The target was a DUF3783 domain-containing protein from Gemmiger, possibly just one domain of it: MKAHIHQDPRALLLWGIFPETPGCDELLRRAAAFRLNPRFVGAADFDTTIGDLCAGKASVPVQNLPDPLPLADTRAMIVGGLRYDNGDLNAWLDAVKKTGLTFPVRAAVTPTSAAWTLGHLLEELSAEHAALGSSQAEQAQ

The starting design was a 65-residue minibinder: MEEIIYYIIFSLISYYFRRKQGMKAYLSKNGFLRIEDKKDPDNYFYVPATLKDLKEILKQLLENQ

Structure prediction before any mutation:
Amino acid sequence: MKAHIHQDPRALLLWGIFPETPGCDELLRRAAAFRLNPRFVGAADFDTTIGDLCAGKASVPVQNLPDPLPLADTRAMIVGGLRYDNGDLNAWLDAVKKTGLTFPVRAAVTPTSAAWTLGHLLEELSAEHAALGSSQAEQAQ
Amino acid sequence: MEEIIYYIIFSLISYYFRRKQGMKAYLSKNGFLRIEDKKDPDNYFYVPATLKDLKEILKQLLENQ
Repeated sequence: MKAHIHQDPRALLLWGIFPETPGCDELLRRAAAFRLNPRFVGAADFDTTIGDLCAGKASVPVQNLPDPLPLADTRAMIVGGLRYDNGDLNAWLDAVKKTGLTFPVRAAVTPTSAAWTLGHLLEELSAEHAALGSSQAEQAQ
Repeated sequence: MEEIIYYIIFSLISYYFRRKQGMKAYLSKNGFLRIEDKKDPDNYFYVPATLKDLKEILKQLLENQ
């Protein structure tokens, strides 16, 4: 019986953080309250699509890794399955702040990015983060 | 023509995020839509600024569920 296909998985992909990181237990408790299935992602996942990662599928072998890795020293989270129209994404961002962890890079999964590999999405977000970080640092001064 | 439709959709998204969520939506230089809370600009996230994604976002914002 295959009556249900998981089309929009509620998932939380975590880059640049490990289960042992202080605050991570609280992050995972809050993810569970939002019914987000967490997954720690890394270089081994670079050639796997965001959609497949969010669906819990095994990662495909990586052929080539960039050097340096995009966002190598930056935490990122990629959230799938939350709606745009009901405040869930903003409520999730508030919940993350209460953990004491910071994620300077945050993306929501879309039909476009679901088809991108993790590596491609991180490269695109790295370019955005570099441009944004320079502007905000200057304005803060 | 499609460029005009794109910016109409973006303008509607910007209007409905502001009206319904208290959030601002911006087009970034690197092909992303940035969405941030007006009351707390440290609350933000990104999505690709493709026509496909903007249409999906607008569809959700127009659903009265």

At the site, the binder's third strand paired with the target strand at Arg106 and Ala108. Around it lay target loops bearing Tyr84 and Thr110 to Trp116, and helices bearing Asn90, Lys97 and Glu128. Every residue numbered above 65 belongs to the target, and the rest to the binder. All structures and binding effects here are predictions and may be mistaken. Each mutant was compared with the baseline, the best design so far, initially the starting sequence.

The first mutant combined Pro48Asp, Gln60Met and Leu61Met. Pro48 had rested on target Thr110, Thr112, Ser113 and Trp116, Gln60 had hydrogen-bonded to the Tyr84 backbone, and Leu61 had touched Asp85. The set was predicted to diminish binding greatly. Asp48 formed hydrogen bonds to Thr110 and Ser113, but Met60 lost its bond, and binder Thr50 and Lys52 let go of the target loop. No single change could be blamed.

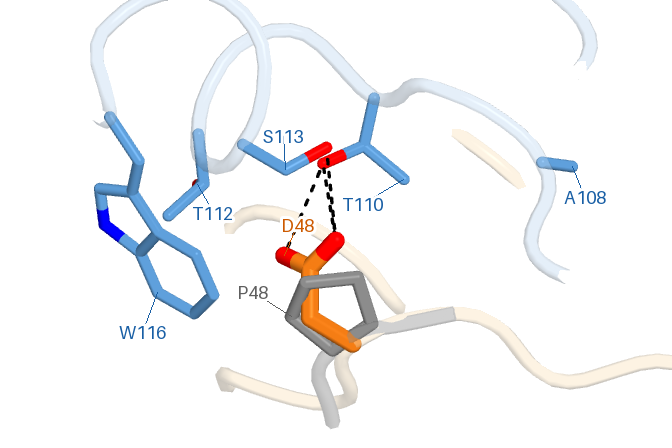
Pro48Asp near Thr110, Ser113 and Trp116, with the old side chain gray, the new one orange and target residues blue. These views use one predicted model apiece and draw its polar contacts as dashes; a bond that most other predictions lack is treated as absent in the text.

Val47Thr put a hydroxyl on a strand residue touching target Tyr84, Ala108 and Thr110. Predicted binding stayed about level. Threonine kept those neighbors, probably because it shares valine's branched shape.

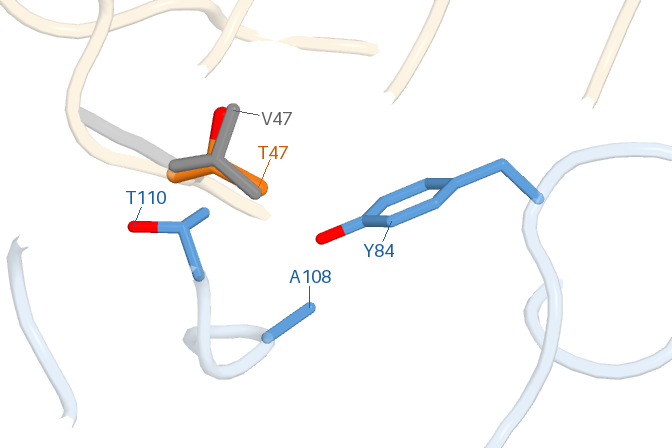
Val47Thr beside target Tyr84, Ala108 and Thr110.

Leu61Gln altered a second-helix residue lying against target Asp85. The change was computed to be neutral. Glutamine still reached Asp85, suggesting that this position did not need a hydrophobic side chain.

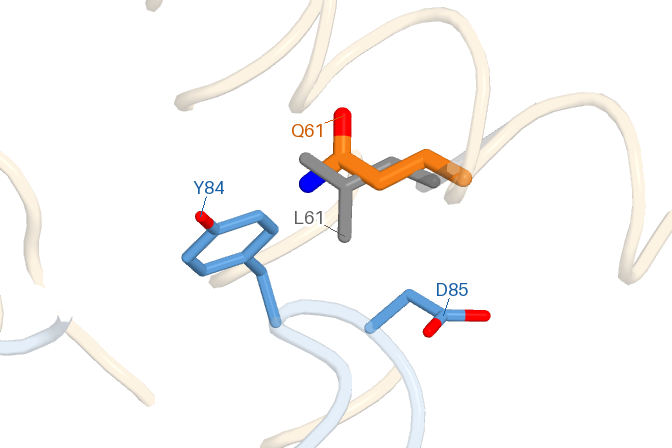
Leu61Gln with target Tyr84 and Asp85.

Asp53Leu replaced a second-helix carboxylate that hydrogen-bonded to target Thr110 and Thr112, including the latter's backbone. This was computed to be highly unfavorable, and the binder could no longer be placed reliably. Leucine's side chain cannot accept hydrogen bonds, so an anchor was probably lost.

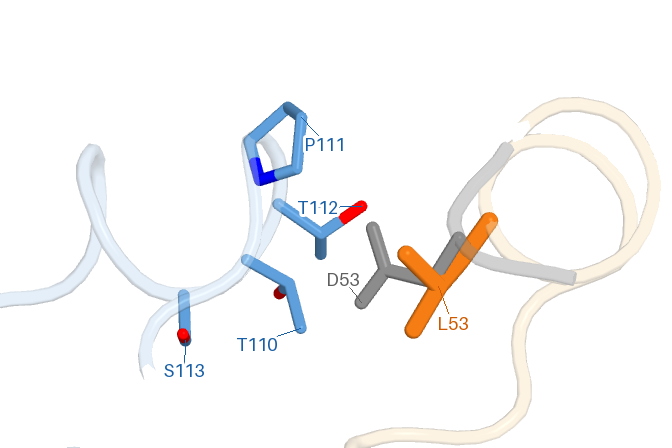
Asp53Leu at the target loop from Thr110 to Ser113.

Asp42Met removed a loop charge that formed salt bridges with target Lys97 and Arg106. Little difference in binding was predicted. The bridges vanished while the backbone hydrogen bond to Arg106 survived. Exposed ion pairs often add little, which may explain the tolerance.

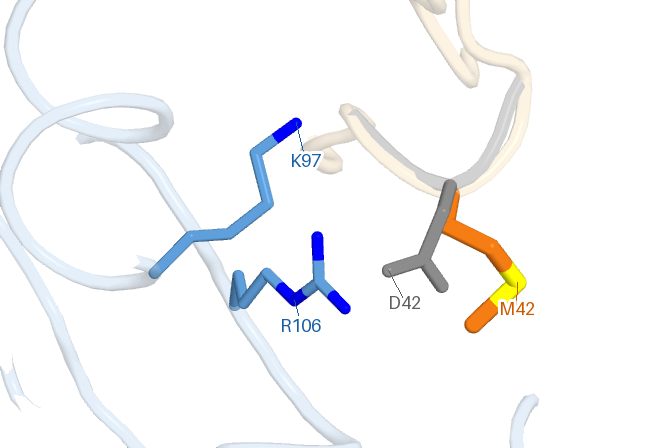
Asp42Met near target Lys97 and Arg106.

Phe17Trp, Phe32Asn and Tyr46Phe came together. Phe17 had grazed target Tyr84, Phe32 had covered Glu124, Leu125 and Glu128, and Tyr46 had paired with the target strand and touched Glu128. The mutant was predicted to diminish binding sharply, and no trustworthy arrangement of the complex emerged. Losing the ring at 32 was a plausible cause, though not an isolated one.

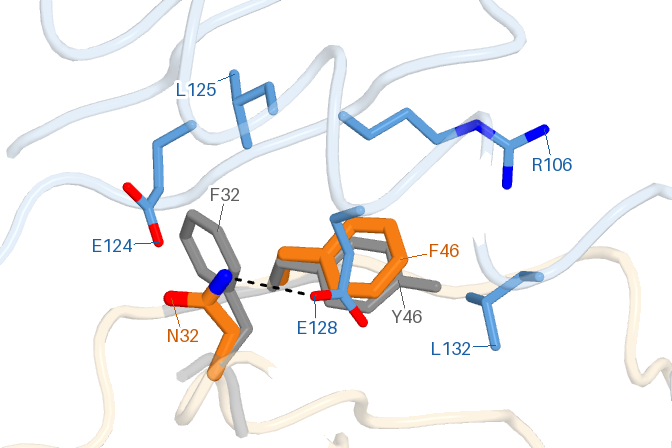
Tyr46Phe and Phe32Asn near target Arg106, Glu124, Leu125 and Glu128.

Asp53Gln offered target Thr110 and Thr112 a longer, neutral partner in place of aspartate. The computed effect was strongly unfavorable. Glutamine still bonded to both threonines but missed the Thr112 backbone, and binder Thr50 lost its own bond to Thr112. Polarity alone was apparently insufficient.

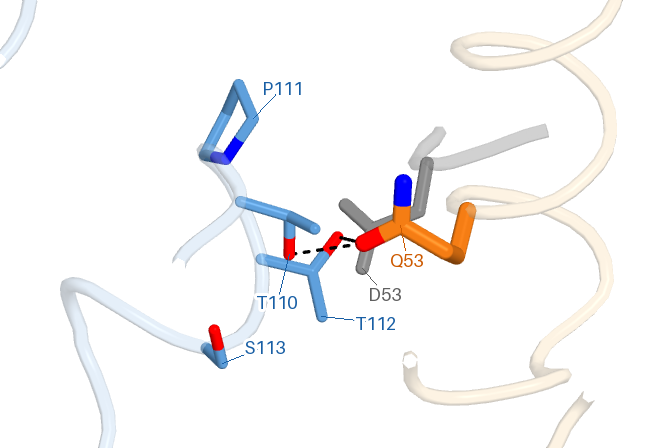
Asp53Gln beside target Thr110 and Thr112.

Another mutant joined Met23His, Asn43Tyr and Phe45Glu. Met23 had touched target Asn90, Asn43 had hydrogen-bonded to Asn90, Asp94 and Lys97, and Phe45 had nestled among Tyr84, Leu89, Arg106 and Ala108. Together they were predicted to diminish binding severely. His23 gained a bond to Asn90, but Tyr43 and Glu45 made only glancing contact. A charge in the largely nonpolar pocket was probably costly, though the other changes may have contributed.

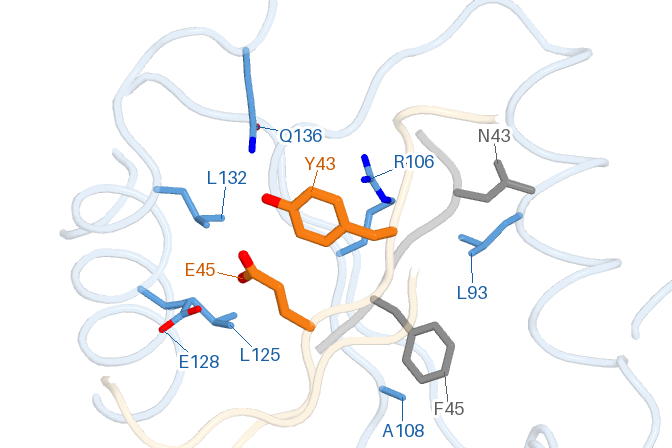
Phe45Glu and Asn43Tyr near target Leu93, Arg106 and Ala108.

Tyr44Phe deleted a hydroxyl that bonded to the backbone of target Pro104. Predicted binding hardly moved. The ring still lay against Arg106 and the backbone bond to that residue held, so the hydroxyl seemed dispensable.

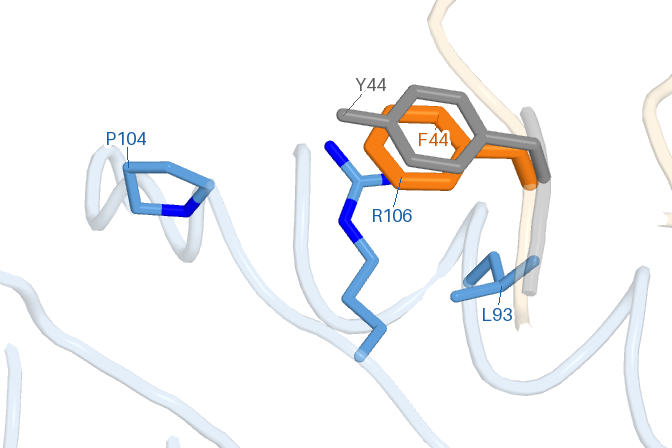
Tyr44Phe with target Pro104 and Arg106.

Phe32Tyr added a hydroxyl to the second-strand ring resting on target Glu124, Leu125 and Glu128. A large loss of binding was predicted. Tyr32 and binder Asn30 both lost touch with Glu128. Perhaps the snug site could not accommodate the polar tip, although the contacts only partly explained so large an effect.

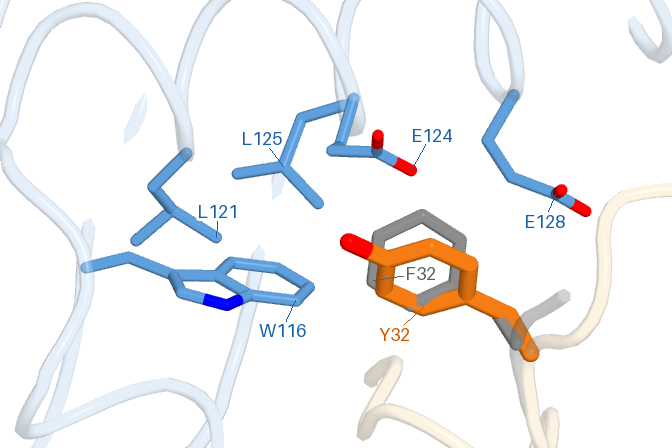
Phe32Tyr among target Trp116, Glu124, Leu125 and Glu128.

Phe45Ile put a smaller, branched side chain in the pocket formed by target Tyr84, Leu89, Arg106 and Ala108. It was predicted to boost binding, and this mutant became the baseline. Ile45 gave up Tyr84 but reached Ala107, while binder Ile35 took up contact with Tyr84. Isoleucine favors strands and probably fitted more closely while keeping the pocket nonpolar.

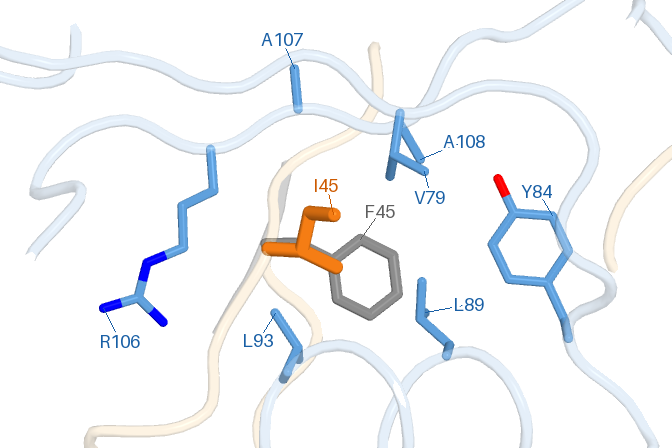
Phe45Ile among target Tyr84, Leu89, Ala107 and Ala108.

Thr50Ser, made with Ile45 in place, trimmed a methyl from a loop residue that both touched and hydrogen-bonded to target Thr112. The change was computed to be unfavorable. The bond remained, but Ser50 and binder Asp53 no longer sat snugly against Thr112, suggesting that the methyl helped seat this loop.

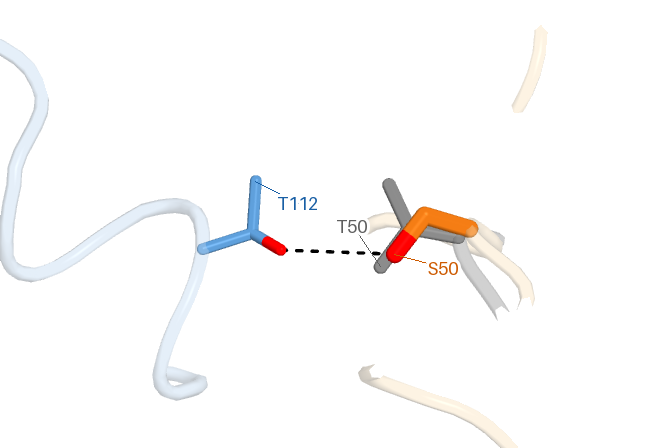
Thr50Ser beside target Thr112.

Pro48Arg placed a long, charged side chain where proline met target Thr110, Thr112, Ser113 and Trp116. Binding was predicted to be essentially unchanged. Arginine kept Thr112 and Trp116, its aliphatic stem perhaps standing in for the ring.

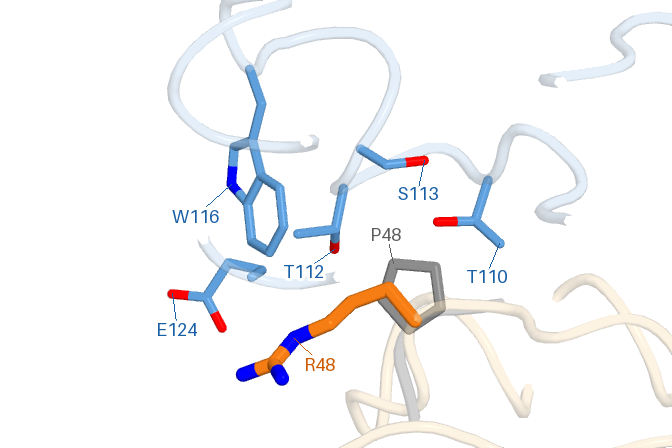
Pro48Arg near target Thr112, Trp116 and Glu124.

Gln21Val shortened a first-helix residue that hydrogen-bonded to the backbone of target Asp85 and Gly87. The computed outcome was neutral. Valine lost the bonds but still touched Asp85, implying that they contributed little.

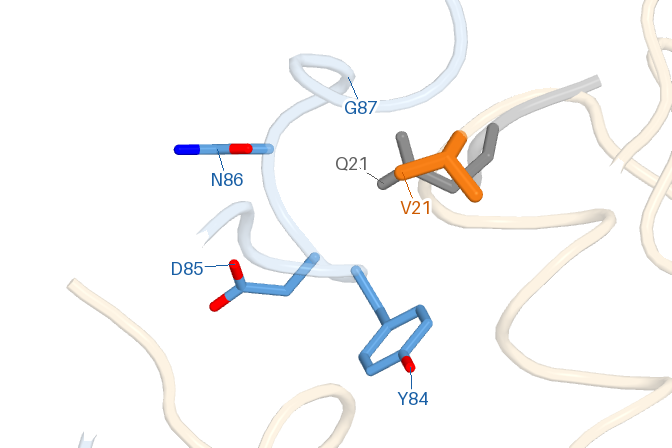
Gln21Val at the target loop from Tyr84 to Gly87.

Tyr15Glu, Asn43Leu and Pro48Arg were tried as a group. Tyr15 had no stable target partner, Asn43 bonded to Asn90, Asp94 and Lys97, and Pro48 lay by Trp116. Predicted binding again matched the baseline. Leu43 traded hydrogen bonds for contact with Leu93, Asp94 and Lys97, and Arg48 sat as before. Those bonds appeared replaceable, though opposing effects could have canceled.

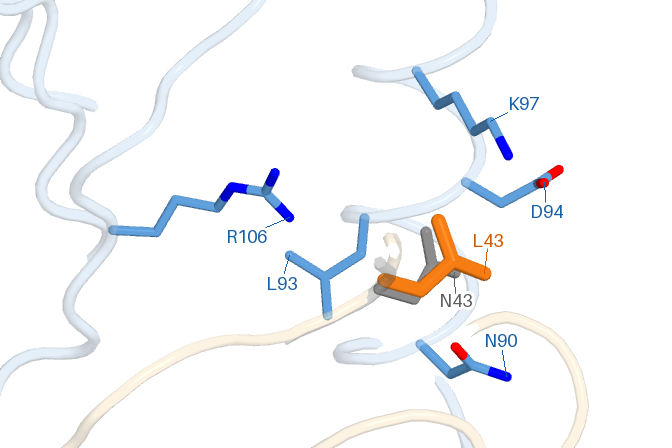
Asn43Leu near target Asn90, Leu93, Asp94 and Lys97.

Tyr46Glu, Asp53Glu and Gln60Leu altered residues that respectively touched target Glu128, held the loop threonines and bonded to the Tyr84 backbone. This combination was computed to be very unfavorable. Glu46 kept the strand pairing but brought a negative charge near Glu128, Glu53 missed the Thr112 backbone, and Leu60 scarcely reached Tyr84. Any of these could have hurt. As with glutamine, a longer side chain at 53 seemed to fit poorly.

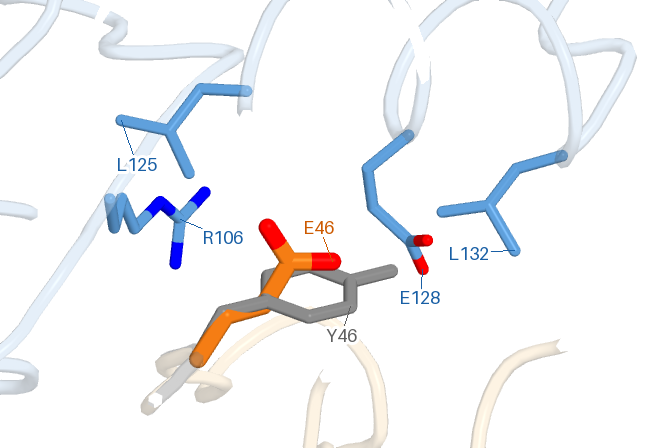
Tyr46Glu near target Arg106, Leu125 and Glu128.

Lys20Gln, Asp37Asn and Asn43Leu formed another set. Lys20 had no lasting target contact, Asp37 bonded to Asn90, and Asn43 bonded to Asn90, Asp94 and Lys97. The mutant was predicted to boost binding and became the baseline. Asn37 kept its bond, and Leu43 lay against Leu93, Asp94 and Lys97. Binder Asp42 gained a salt bridge to Lys97, and Asp40 no longer crowded Asp94. Less repulsion and more nonpolar contact may have helped, but Leu43 had also appeared in a neutral mutant, and no change could be credited alone.

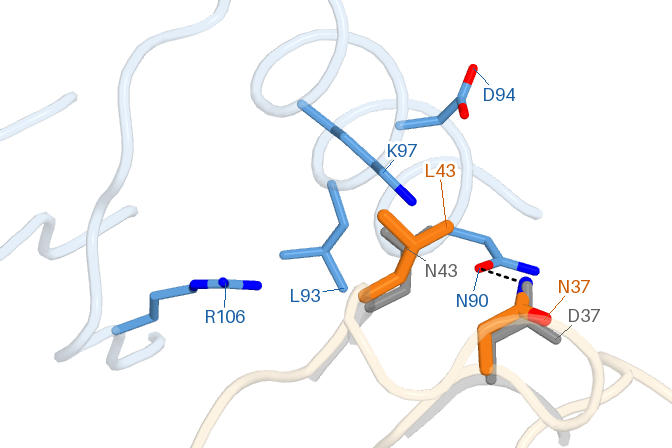
Asn43Leu and Asp37Asn near target Asn90, Leu93, Asp94 and Lys97.

The best design, predicted to bind better than the start, carried Lys20Gln, Asp37Asn, Asn43Leu and Phe45Ile: MEEIIYYIIFSLISYYFRRQQGMKAYLSKNGFLRIENKKDPDLYIYVPATLKDLKEILKQLLENQ

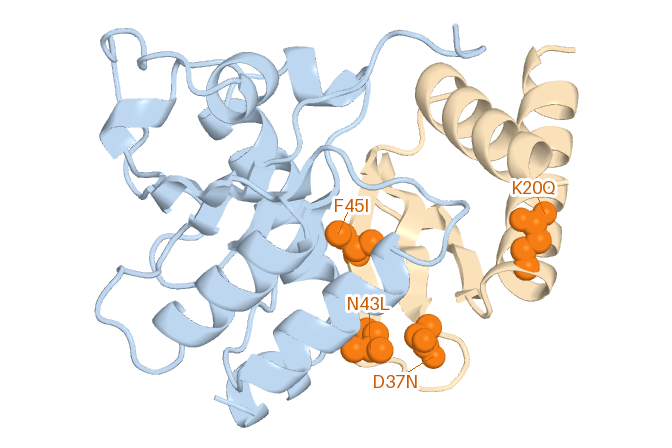
The final complex, with the target pale blue, the binder pale orange and the changed side chains as orange spheres.

For this target, the predictions favored a binder strand paired with Arg106 and Ala108, with isoleucine at 45 filling the pocket by Leu89 and Leu93. They also favored Asp53 gripping target Thr110 and Thr112, Thr50 supporting it, and phenylalanine at 32 against Leu125 and Glu128. Leucine at 43 and asparagine at 37 suited the Asn90 helix, though only tested in combinations. Positions 21, 42, 44, 47, 48 and 61 each tolerated a substitution.

The changes to avoid were a longer or nonpolar residue at 53, tyrosine at 32 and serine at 50. With less certainty, the predictions also disfavored acids at 45 and 46, and the loss of Gln60 with its bond to the target's Tyr84 backbone.